# Shaping an antibody interface against a LysR family regulator

The target was a LysR family transcriptional regulator from Pseudomonadota, possibly a single domain of it.

Target sequence: MDSLKGMAIFATVVDKGSMAAAAQSLGMTPSAVSQQIRKLESRAQVTLLHRTTRRLTLTEAGEAFYRSCAQMLAIAEEAERRLGEWRDAPVGELRLAAPVGFSGTLITQALKPLLENHRQLRLQLFFQDERIDLVAERIDLAIRVGNLSDSSLVARHLGDWS

Starting antibody Fv, numbered sequentially along each chain: VH: QVQLPESGPRLVKPSETLSLTCSVSGESIDSANYAWTWIRQHPGKGLEWIGNIRALGKTSYSPSLKTRLTISIDTSKNQFYLRLNSATAADTAVYYCARRNAFRALNPDDMPGLDVWGQGTTVTVSS VL: DIVMTQSPLSLPVTPGEPASISCRSSQSLLDFDGNTYLDWYLQKPGQSPQLLIYLVSNRASGVPDRFSGSGSGTYFTLKISRVEAEDVGVYYCMQDDLFLSTFGQGTKVEIK

A model of the two together, with the target as the first chain:
């Protein structure tokens, strides 16, 4: 258990770029953050961070270890997010719009964890090349290619079309 | 030693995607120790920070550009990329890539900041 | 966002004389770690920008000691004790944040 705490602290230091910023995010002091990292290094008998007069840098071991710590932290954050969703567990129908050329298999694979975790939730897919009126068609989520003109909606960039 | 040449089309039509490549030589881009940064400079004007990409593909974007902006990385080619969708004439600029330490200073003698810069590449957005 | 404001925007100089450029931030640049993240860059004509000063007062490698930086909180100064012809170019202060950095407008230093 202590190693998991140290791993989370280490990943946060790397993600935030400083012990002070990590401490603020974790509700700790900067000295406590530094002590936890030194404890982790001492147990493993490996240096993860060089503290030179020029800068703080990761060792090769620190680089490799960070990747594992980041995966652990991501899994923990997803687990907490799923707990929050149980408070407001989704039921009913999720209506999703996508361009005609989009793979329904890719969409289904991306949503598989949600659908497996919420068996009362059903997915309905609409494939269209033209702009669909998201409000009139009661679309809960739309995948779009190109520019978005509707500023009343929240959008997230997923990638570029090749 | 470490070099960051920028490359890509010099002319982009309005509404098209502005795409640039920064090729890193002299060190591995696959490191959590650096933030790989894009900066631009409009004609006759000052520098504007665009964004960066860090370990595991984590990005930070200028709020003014973030709805159109994607920064990505290909560690096998040792390159990182800028994509700016829906280009307009206002995107005409010299584009620089630069390297920053991914850590804040540990003590006052540490050297954060944009310590290695590319030579810059001019992109014009016009009909 | 932090706004960085430089003064003057244009600075004609005579070689051999001192020069001074100021930079103000819309909020304190003092970080919780005790450091103040304010850098200065010089862009010489036809060149890419180069790091000149970091953390308010530290000269980057190869920067002559005629350059000095000072300041705290929201007000910062770059000084050149004796301007040389090679010092012409545009000087930028930058609030240096890994997640969002902000440049001042630049100060163009020219020979009179």
């Amino acid at each position: 258990m202590d190693s998991l705490k140290g791993m989370a602290i280490f990943a946060t230091v790397v993600d935030k770029g400083s012990m002070a910023a990590a401490a603020q995010s974790l509700g700790m002091t900067p000295s406590a953050v530094s002590q936890q990292i030194r404890k982790l290094e001492s147990r493993a008998q490996v240096t993860l961070l060089h503290r030179t007069t020029r800068r703080l840098t990761l060792t090769e071991a620190g680089e490799a270890f960070y990747r594992s710590c980041a995966q652990m932290l991501a899994i923990a954050e997803e687990a907490e997010r799923r707990l929050g969703e149980w408070r407001d567990a989704p039921v009913g129908e999720l209506r999703l719009a996508a361009p005609v050329g989009f793979s329904g298999t890719l969409i289904t694979q991306a949503l598989k964890p949600l659908l497996e975790n919420h068996r009362q939730l059903r997915l309905q897919l609409f494939f269209q090349d033209e702009r669909i009126d998201l409000v009139a068609e009661r679309i809960d989520l739309a995948i779009r290619v190109g520019n978005l003109s509707d500023s009343s909606l929240v959008a997230r960039h997923l990638g570029d079309w090749s | 030693q470490v070099q960051l040449p920028e490359s890509g089309p010099r002319l982009v039509k309005p509404s098209e995607t502005l795409s640039l490549t920064c090729s890193v030589s002299g060190e591995s881009i696959d490191s959590a120790n650096y933030a790989w940064t894009w900066i631009r400079q409009h004609p006759g004007k000052g520098l504007e920070w665009i964004g960066n990409i860090r370990a595991l593909g984590k990005t930070s974007y200028s709020p003014s550009l973030k709805t159109r902006l994607t920064i990505s990385i290909d560690t096998s080619k040792n390159q990182f990329y800028l994509r700016l969708n829906s280009a307009t004439a206002a995107d005409t600029a010299v584009y620089y890539c630069a390297r920053r330490n991914a850590f804040r200073a540990l003590n006052p003698d540490d050297m954060p900041g944009l310590d290695v810069w590319g030579q810059g590449t001019t992109v014009t957005v016009s009909s | 966002d932090i706004v960085m404001t430089q003064s003057p925007l244009s600075l004609p100089v005579t070689p051999g004389e001192p020069a001074s450029i100021s930079c103000r931030s819309s909020q304190s640049l003092l970080d919780f770690d005790g450091n103040t993240y304010l850098d200065w860059y010089l862009q010489k004509p036809g060149q890419s920008p180069q790091l000149l000063i970091y953390l308010v007062s530290n000269r980057a490698s190869g920067v002559p000691d005629r350059f000095s930086g000072s300041g705290s909180g929201t007000y910062f100064t770059l000084k050149i004790s004796r301007v040389e012809a090679e010092d012409v170019g545009v000087y930028y202060c930058m609030q240096d944040d890994l997640f969002l950095s902000t440049f001042g407008q630049g100060t163009k230093v020219e020979i009179k």

All structures and binding outcomes here are computed predictions, with no affinity measurements behind them.

## The heavy-chain loops around target Leu58

The first variant changed heavy-chain asparagine 33 to arginine and light-chain aspartate 33 to glycine. The asparagine had hydrogen-bonded to target Glu63 and the Leu58 backbone, while the aspartate grazed target Ala20. The model said the pair greatly weakened the interface, and it found no reliable binding position. Arginine may have been too long for the asparagine's site. The starting antibody remained the working design, the best so far.

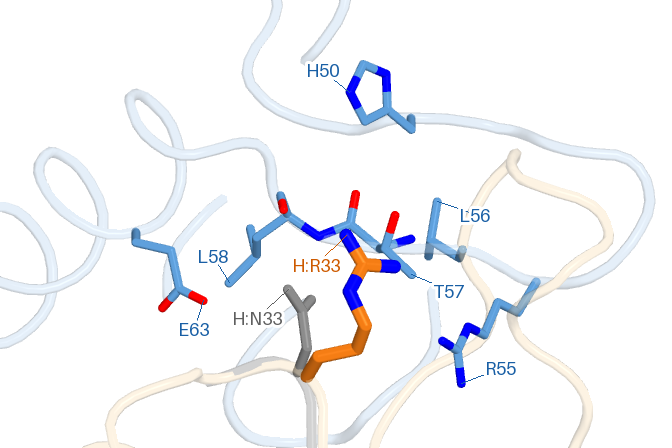
Heavy-chain asparagine 33 to arginine near target Leu58 and Glu63, with the old side chain gray, the new one orange and target residues blue. Here and below, any dashes link polar atoms that lie close in one sampled model; the text follows the consensus of the predictions, so the two can differ.

Next came heavy-chain leucine 56 to glutamine and leucine 106 to proline. The former leucine had rested against target Tyr66 and Arg67, the latter against target Leu56. Binding was evaluated, and the mutations were predicted to hurt it badly. No dependable complex emerged, perhaps because glutamine made a greasy contact polar or proline distorted CDR-H3.

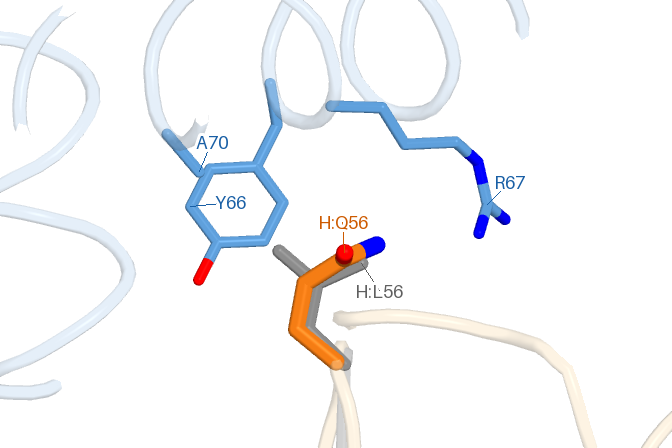
Heavy-chain leucine 56 to glutamine beside target Tyr66, Arg67 and Ala70.

Heavy-chain tyrosine 34 to asparagine was paired with phenylalanine 103 to valine. Tyr34 had only brushed target Arg55, whereas Phe103 lay against target Val14, Gly17, Leu56, Thr57 and Leu58. In this variant, predicted recognition was far poorer, and the antibody's placement became uncertain. Valine probably could not fill the space left by the phenyl ring.

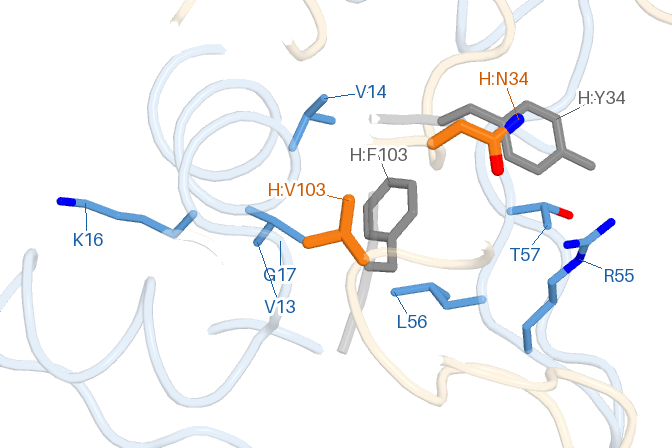
Heavy-chain phenylalanine 103 to valine and tyrosine 34 to asparagine near target Val14, Gly17, Arg55 and Leu56.

The following variant changed heavy-chain aspartate 110 to asparagine and aspartate 115 to glycine. Asp110 had touched target Arg54 and Arg55, hydrogen-bonding to the latter's backbone; Asp115 had no lasting contact. The model said the interface stayed about as strong, and the working design was unchanged. Asn110 kept only the packing against Arg55, suggesting that neither charge was essential at this stage.

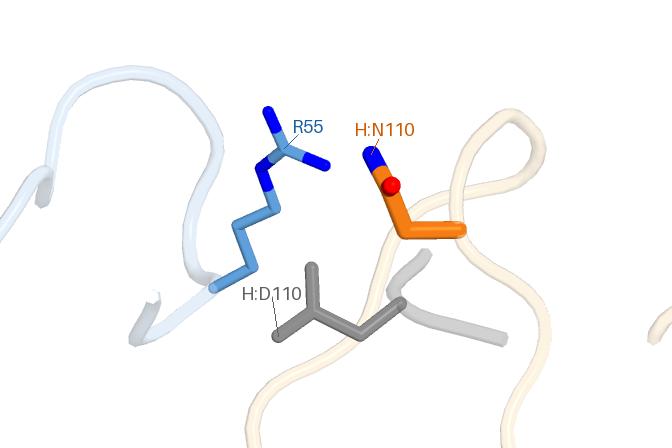
Heavy-chain aspartate 110 to asparagine beside target Arg55.

Heavy-chain phenylalanine 103 to asparagine was combined with leucine 106 to isoleucine, altering two residues that shared target Leu56. On evaluation, predicted binding suffered severely, with no convincing docked structure. Isoleucine was the milder substitution, so the likelier cause was a small amide facing a largely nonpolar patch.

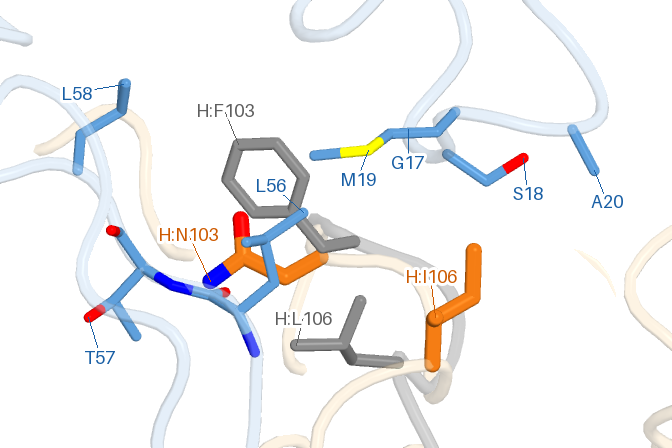
Heavy-chain phenylalanine 103 to asparagine and leucine 106 to isoleucine near target Gly17, Leu56 and Leu58.

## CDR-H1 and CDR-H3, from target Glu63 to Gly17

Heavy-chain alanine 32 to tyrosine came with methionine 111 to aspartate. Ala32 had touched target Tyr66 and made a backbone hydrogen bond to Glu63; Met111 had no persistent contact. Predicted recognition was better, and this variant became the working design.

Tyr32 kept the backbone bond, spread across target Leu58, Glu63, Tyr66 and Arg67, and hydrogen-bonded to Arg67. Asp111 merely grazed target Arg55. The ring's wider coverage plausibly outweighed the loss of heavy-chain Asp30's salt bridge to Arg67 and of the bonds from heavy-chain Ser31 and Asn33 to Glu63.

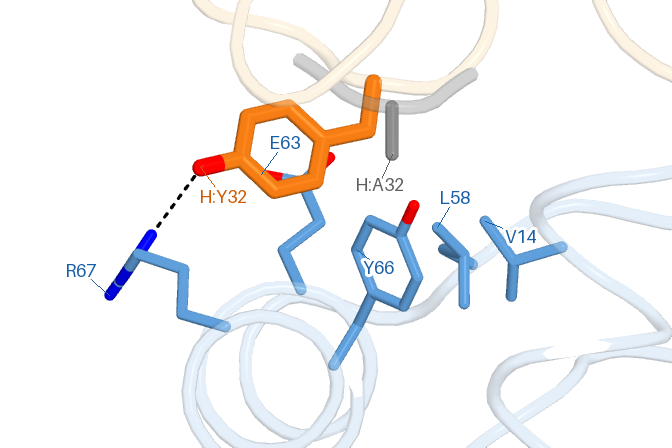
Heavy-chain alanine 32 to tyrosine among target Leu58, Glu63, Tyr66 and Arg67.

Heavy-chain serine 31 to glycine was then tried with aspartate 110 to asparagine. Ser31 now only skimmed target Glu63, and Asp110 lay against target Arg54 and Arg55. The model said this weakened the interface. Gly31 still skimmed Glu63, while Asn110 touched only Arg54. Because Asn110 had been tolerated earlier, glycine may have loosened CDR-H1, though the surrounding design had also changed.

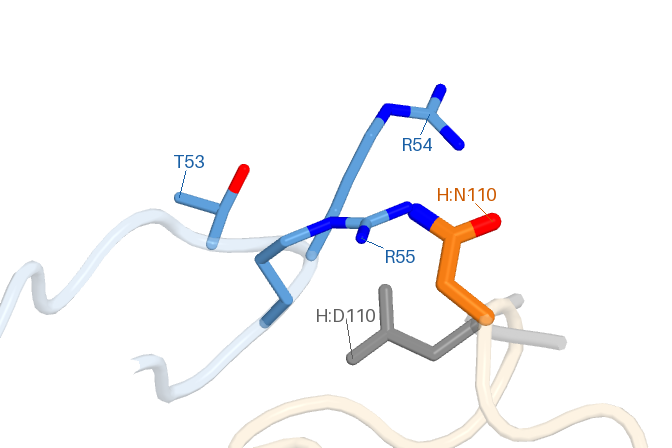
Heavy-chain aspartate 110 to asparagine near target Thr53, Arg54 and Arg55.

Another variant changed heavy-chain serine 31 to threonine and asparagine 101 to threonine. Besides the serine's slight contact with target Glu63, this involved a hydrogen bond from Asn101 to target Arg55. The pair was predicted to help binding and was carried forward. Thr31 hydrogen-bonded to Glu63, heavy-chain Asn33 gained packing against target Leu58, and Thr101 scarcely reached Arg55. A better-seated CDR-H1 may have repaid the lost bond.

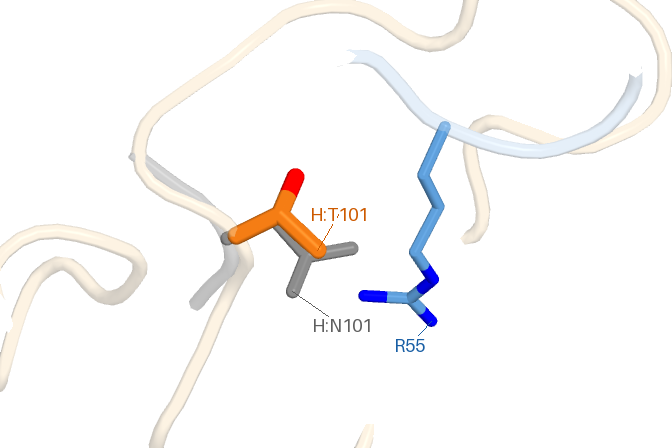
Heavy-chain asparagine 101 to threonine beside target Arg55.

Heavy-chain phenylalanine 103 to aspartate accompanied aspartate 110 to tryptophan. Phe103 had covered target Gly17, Leu56 and Leu58, and Asp110 had touched target Arg54. Modelled recognition was much poorer, leaving no trustworthy complex. Burying a charge against leucines is costly, and tryptophan may have added crowding. All three replacements of Phe103 had fared badly, though each had a companion mutation.

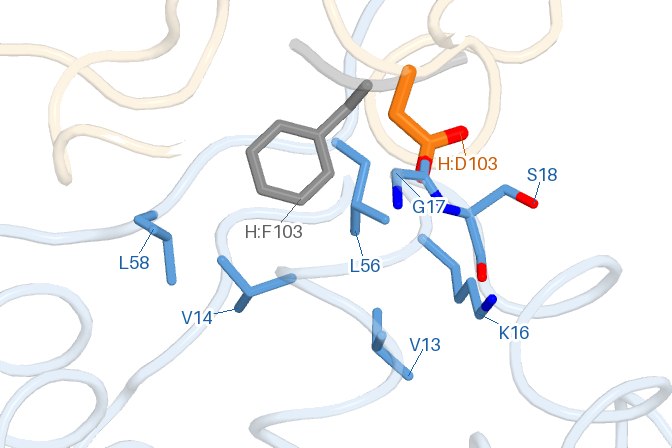
Heavy-chain phenylalanine 103 to aspartate near target Val14, Gly17, Leu56 and Leu58.

Heavy-chain threonine 31 to serine and tyrosine 32 to arginine altered both residues' partnership with target Glu63, along with the ring's contacts from Leu58 to Arg67. The model said the interface weakened sharply and could not place the antibody with confidence. Serine had been accommodated before, so arginine was the stronger suspect, putting a positive charge near target Arg67.

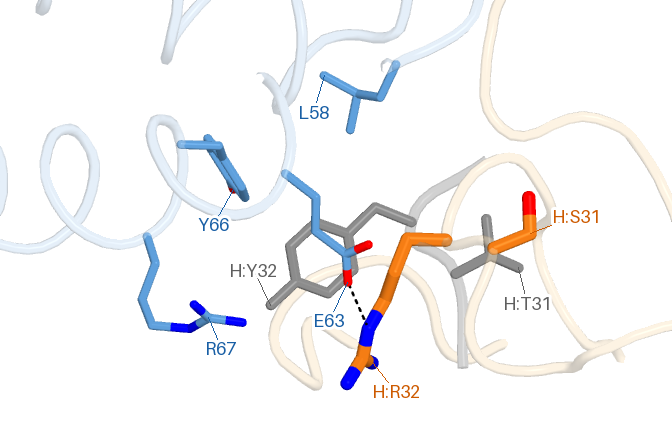
Heavy-chain tyrosine 32 to arginine and threonine 31 to serine near target Glu63, Tyr66 and Arg67.

Heavy-chain alanine 102 to arginine was tested with arginine 104 to alanine. Ala102 had grazed target Gly17; Arg104 had formed a backbone-to-backbone hydrogen bond with Gly17 and touched target Ser18. Predicted binding was badly hurt, and no clear binding arrangement remained. A backbone bond needs no particular side chain, so the bulk or charge of Arg102 seemed the likelier problem.

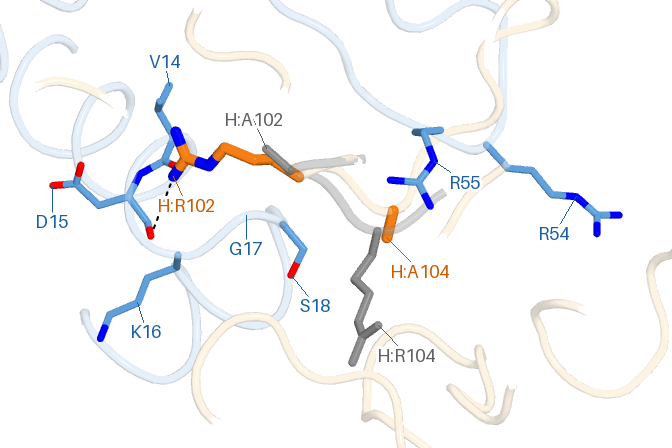
Heavy-chain arginine 104 to alanine and alanine 102 to arginine near target Gly17, Ser18 and Arg55.

Heavy-chain threonine 31 to isoleucine was paired with light-chain aspartate 33 to serine. The threonine had bonded to target Glu63, and the aspartate had brushed target Ala20. In this variant, computed recognition was poorer.

Light-chain Ser33 still brushed Ala20, and light-chain Phe32 reached target Pro30, but heavy-chain Ile31 made no stable contact. Heavy-chain Tyr32 lost its backbone bond to Glu63 and its packing on Arg67, while heavy-chain Asp30 approached the like-charged Glu63. The threonine hydroxyl had probably helped position the loop.

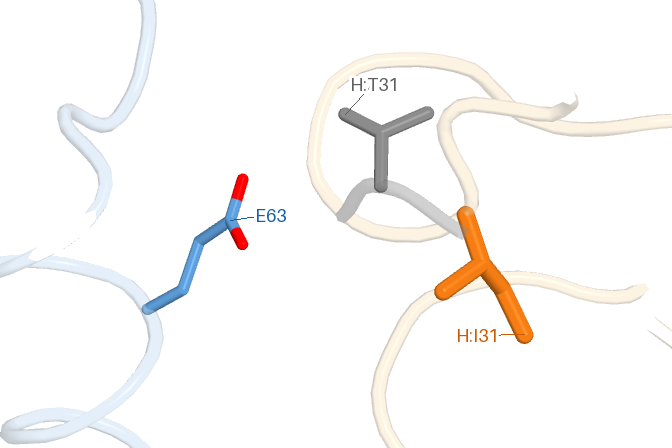
Heavy-chain threonine 31 to isoleucine beside target Glu63.

Heavy-chain tyrosine 32 to alanine and arginine 104 to alanine trimmed the side chains lying on the target's Leu58–Arg67 patch and on Ser18, respectively. The model said the interface weakened. Both alanines kept their backbone bonds, but Ala32 packed only against target Tyr66 and Ala104 lost Ser18. The return of heavy-chain Asp30's salt bridge to Arg67 evidently did not compensate. Since the complex held together with Ala104, the earlier suspicion of Arg102 gained support.

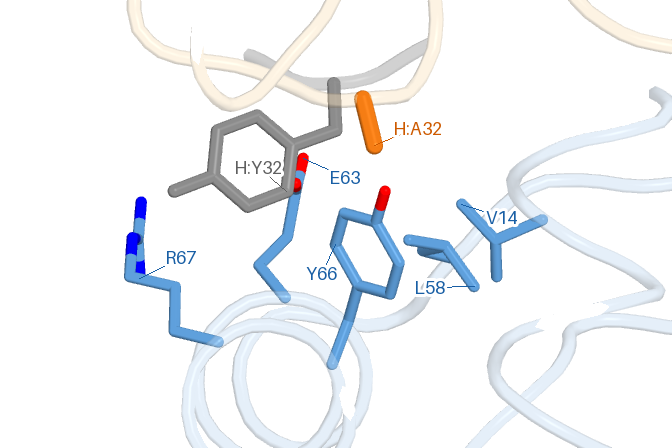
Heavy-chain tyrosine 32 to alanine among target Leu58, Glu63, Tyr66 and Arg67.

## The target's arginine cluster and neighboring contacts

Heavy-chain leucine 106 to glutamate came with light-chain phenylalanine 32 to aspartate. The leucine had lain against target Arg51, Arg55 and Leu56, and the phenylalanine against target Gln24. Evaluation predicted that the pair helped binding, and it entered the working design.

Glu106 formed a salt bridge with Arg51, touched target Ser18 and hydrogen-bonded to the target Met19 backbone. Light-chain Asp32 hydrogen-bonded to Gln24. Heavy-chain Asp111 gained a backbone bond with target Arg54, and heavy-chain Asp115 a salt bridge with Arg55, although heavy-chain Tyr32 slipped off target Leu58. A more acidic CDR-H3 probably suited the arginines, but neither mutation was tested alone.

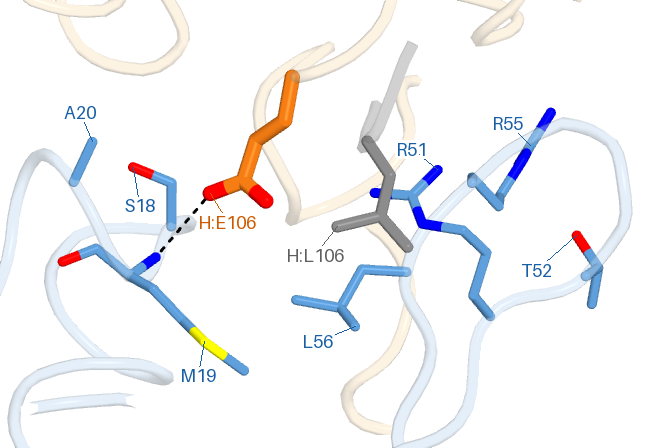
Heavy-chain leucine 106 to glutamate near target Ser18, Met19 and Arg51.

Heavy-chain arginine 104 to threonine was combined with aspartate 111 to glutamate. Arg104 had touched target Gly17 and Ser18, and Asp111 target Arg54, with backbone bonds to Gly17 and Arg54 respectively. Predicted recognition was far poorer. Both backbone bonds survived and new hydrogen bonds appeared, although packing on Gly17 and Arg54 was lost, as was the bridge from heavy-chain Asp115 to target Arg55. These changes did not readily explain so large a drop.

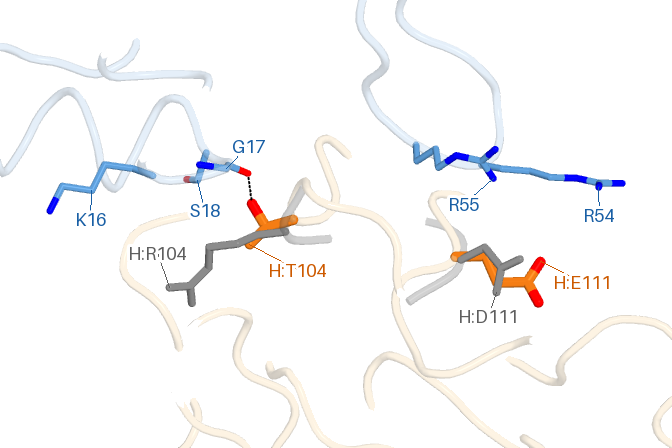
Heavy-chain arginine 104 to threonine and aspartate 111 to glutamate near target Gly17, Ser18 and Arg54.

Heavy-chain asparagine 33 to alanine was tried with light-chain aspartate 33 to proline. The asparagine had packed against target Thr57 and Leu58 and bonded to Glu63 and the Leu58 backbone; the aspartate had grazed target Ala20. The model said the interface weakened drastically, with no credible docking. Like arginine earlier, alanine probably could not replace the amide's bonds, though light-chain position 33 changed on both occasions.

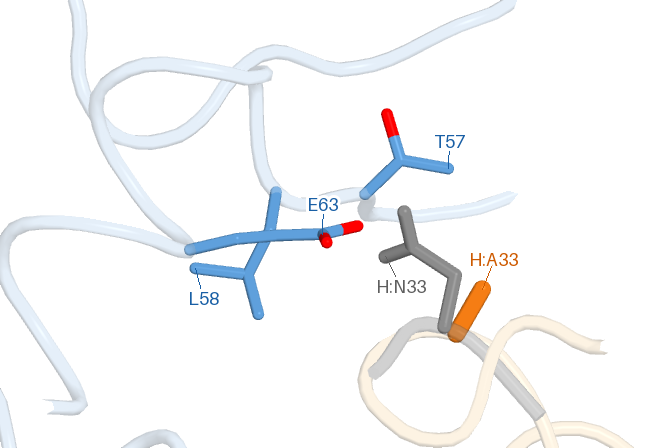
Heavy-chain asparagine 33 to alanine near target Thr57, Leu58 and Glu63.

Heavy-chain glycine 57 to asparagine accompanied asparagine 107 to phenylalanine. Gly57 had no regular target contact, and Asn107 had just reached target Arg51. The pair was predicted to help binding and was kept. Phe107 packed against Arg51, as aromatic rings often do with arginine, while Asn57 stayed clear of the target. Heavy-chain Asp109 gained a salt bridge to Arg51 and light-chain Asp33 settled against Ala20. These gains plausibly outweighed heavy-chain Arg104 leaving target Ser18 and light-chain Asp32 losing its bond to target Gln24.

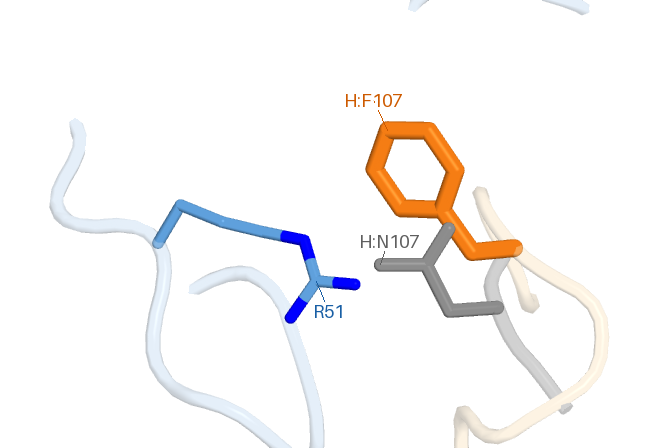
Heavy-chain asparagine 107 to phenylalanine beside target Arg51.

## The whole interface

This last variant was the best overall, with a confidently modelled interface and far better predicted binding than the start. It carried heavy-chain Thr31, Tyr32, Asn57, Thr101, Glu106, Phe107 and Asp111, plus light-chain Asp32.

Final sequence: VH: QVQLPESGPRLVKPSETLSLTCSVSGESIDTYNYAWTWIRQHPGKGLEWIGNIRALNKTSYSPSLKTRLTISIDTSKNQFYLRLNSATAADTAVYYCARRTAFRAEFPDDDPGLDVWGQGTTVTVSS VL: DIVMTQSPLSLPVTPGEPASISCRSSQSLLDDDGNTYLDWYLQKPGQSPQLLIYLVSNRASGVPDRFSGSGSGTYFTLKISRVEAEDVGVYYCMQDDLFLSTFGQGTKVEIK

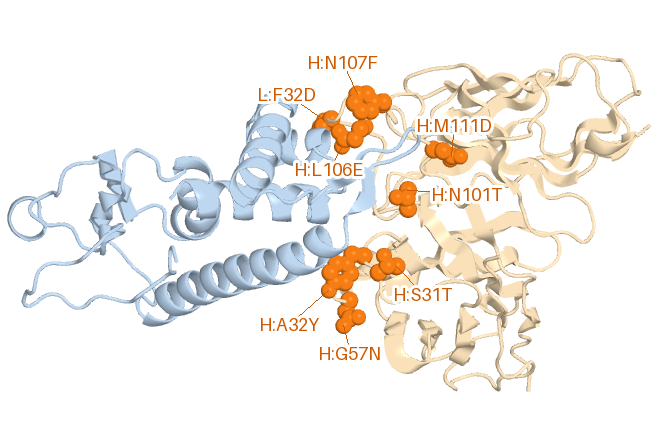
The whole final complex, with the target pale blue, the antibody pale orange and side chains that differ from the start as orange spheres.

Around target Leu58, Glu63, Tyr66 and Arg67, the predictions favored three heavy-chain side chains: a hydroxyl-bearing threonine at 31, a broad tyrosine at 32 and a compact hydrogen-bonding asparagine at 33, with heavy-chain Leu56 packed alongside. Against target Gly17, Leu56 and Leu58, they favored a large hydrophobic ring at heavy-chain 103, next to the backbone bond from Arg104.

Toward target Arg51 and Arg54, they favored acidic heavy-chain residues at 109 to 111 and an aromatic at 107, with Glu106 ending up bonded to target Ser18 and the Met19 backbone. The light chain supplied only peripheral contacts.

The predictions disfavored small or polar residues at heavy-chain 103, arginine at 32, 33 or 102, glycine or isoleucine at 31, alanine at 32 or 33, and replacement of Arg104. Because mutations always came in pairs, each single-position preference remained an inference.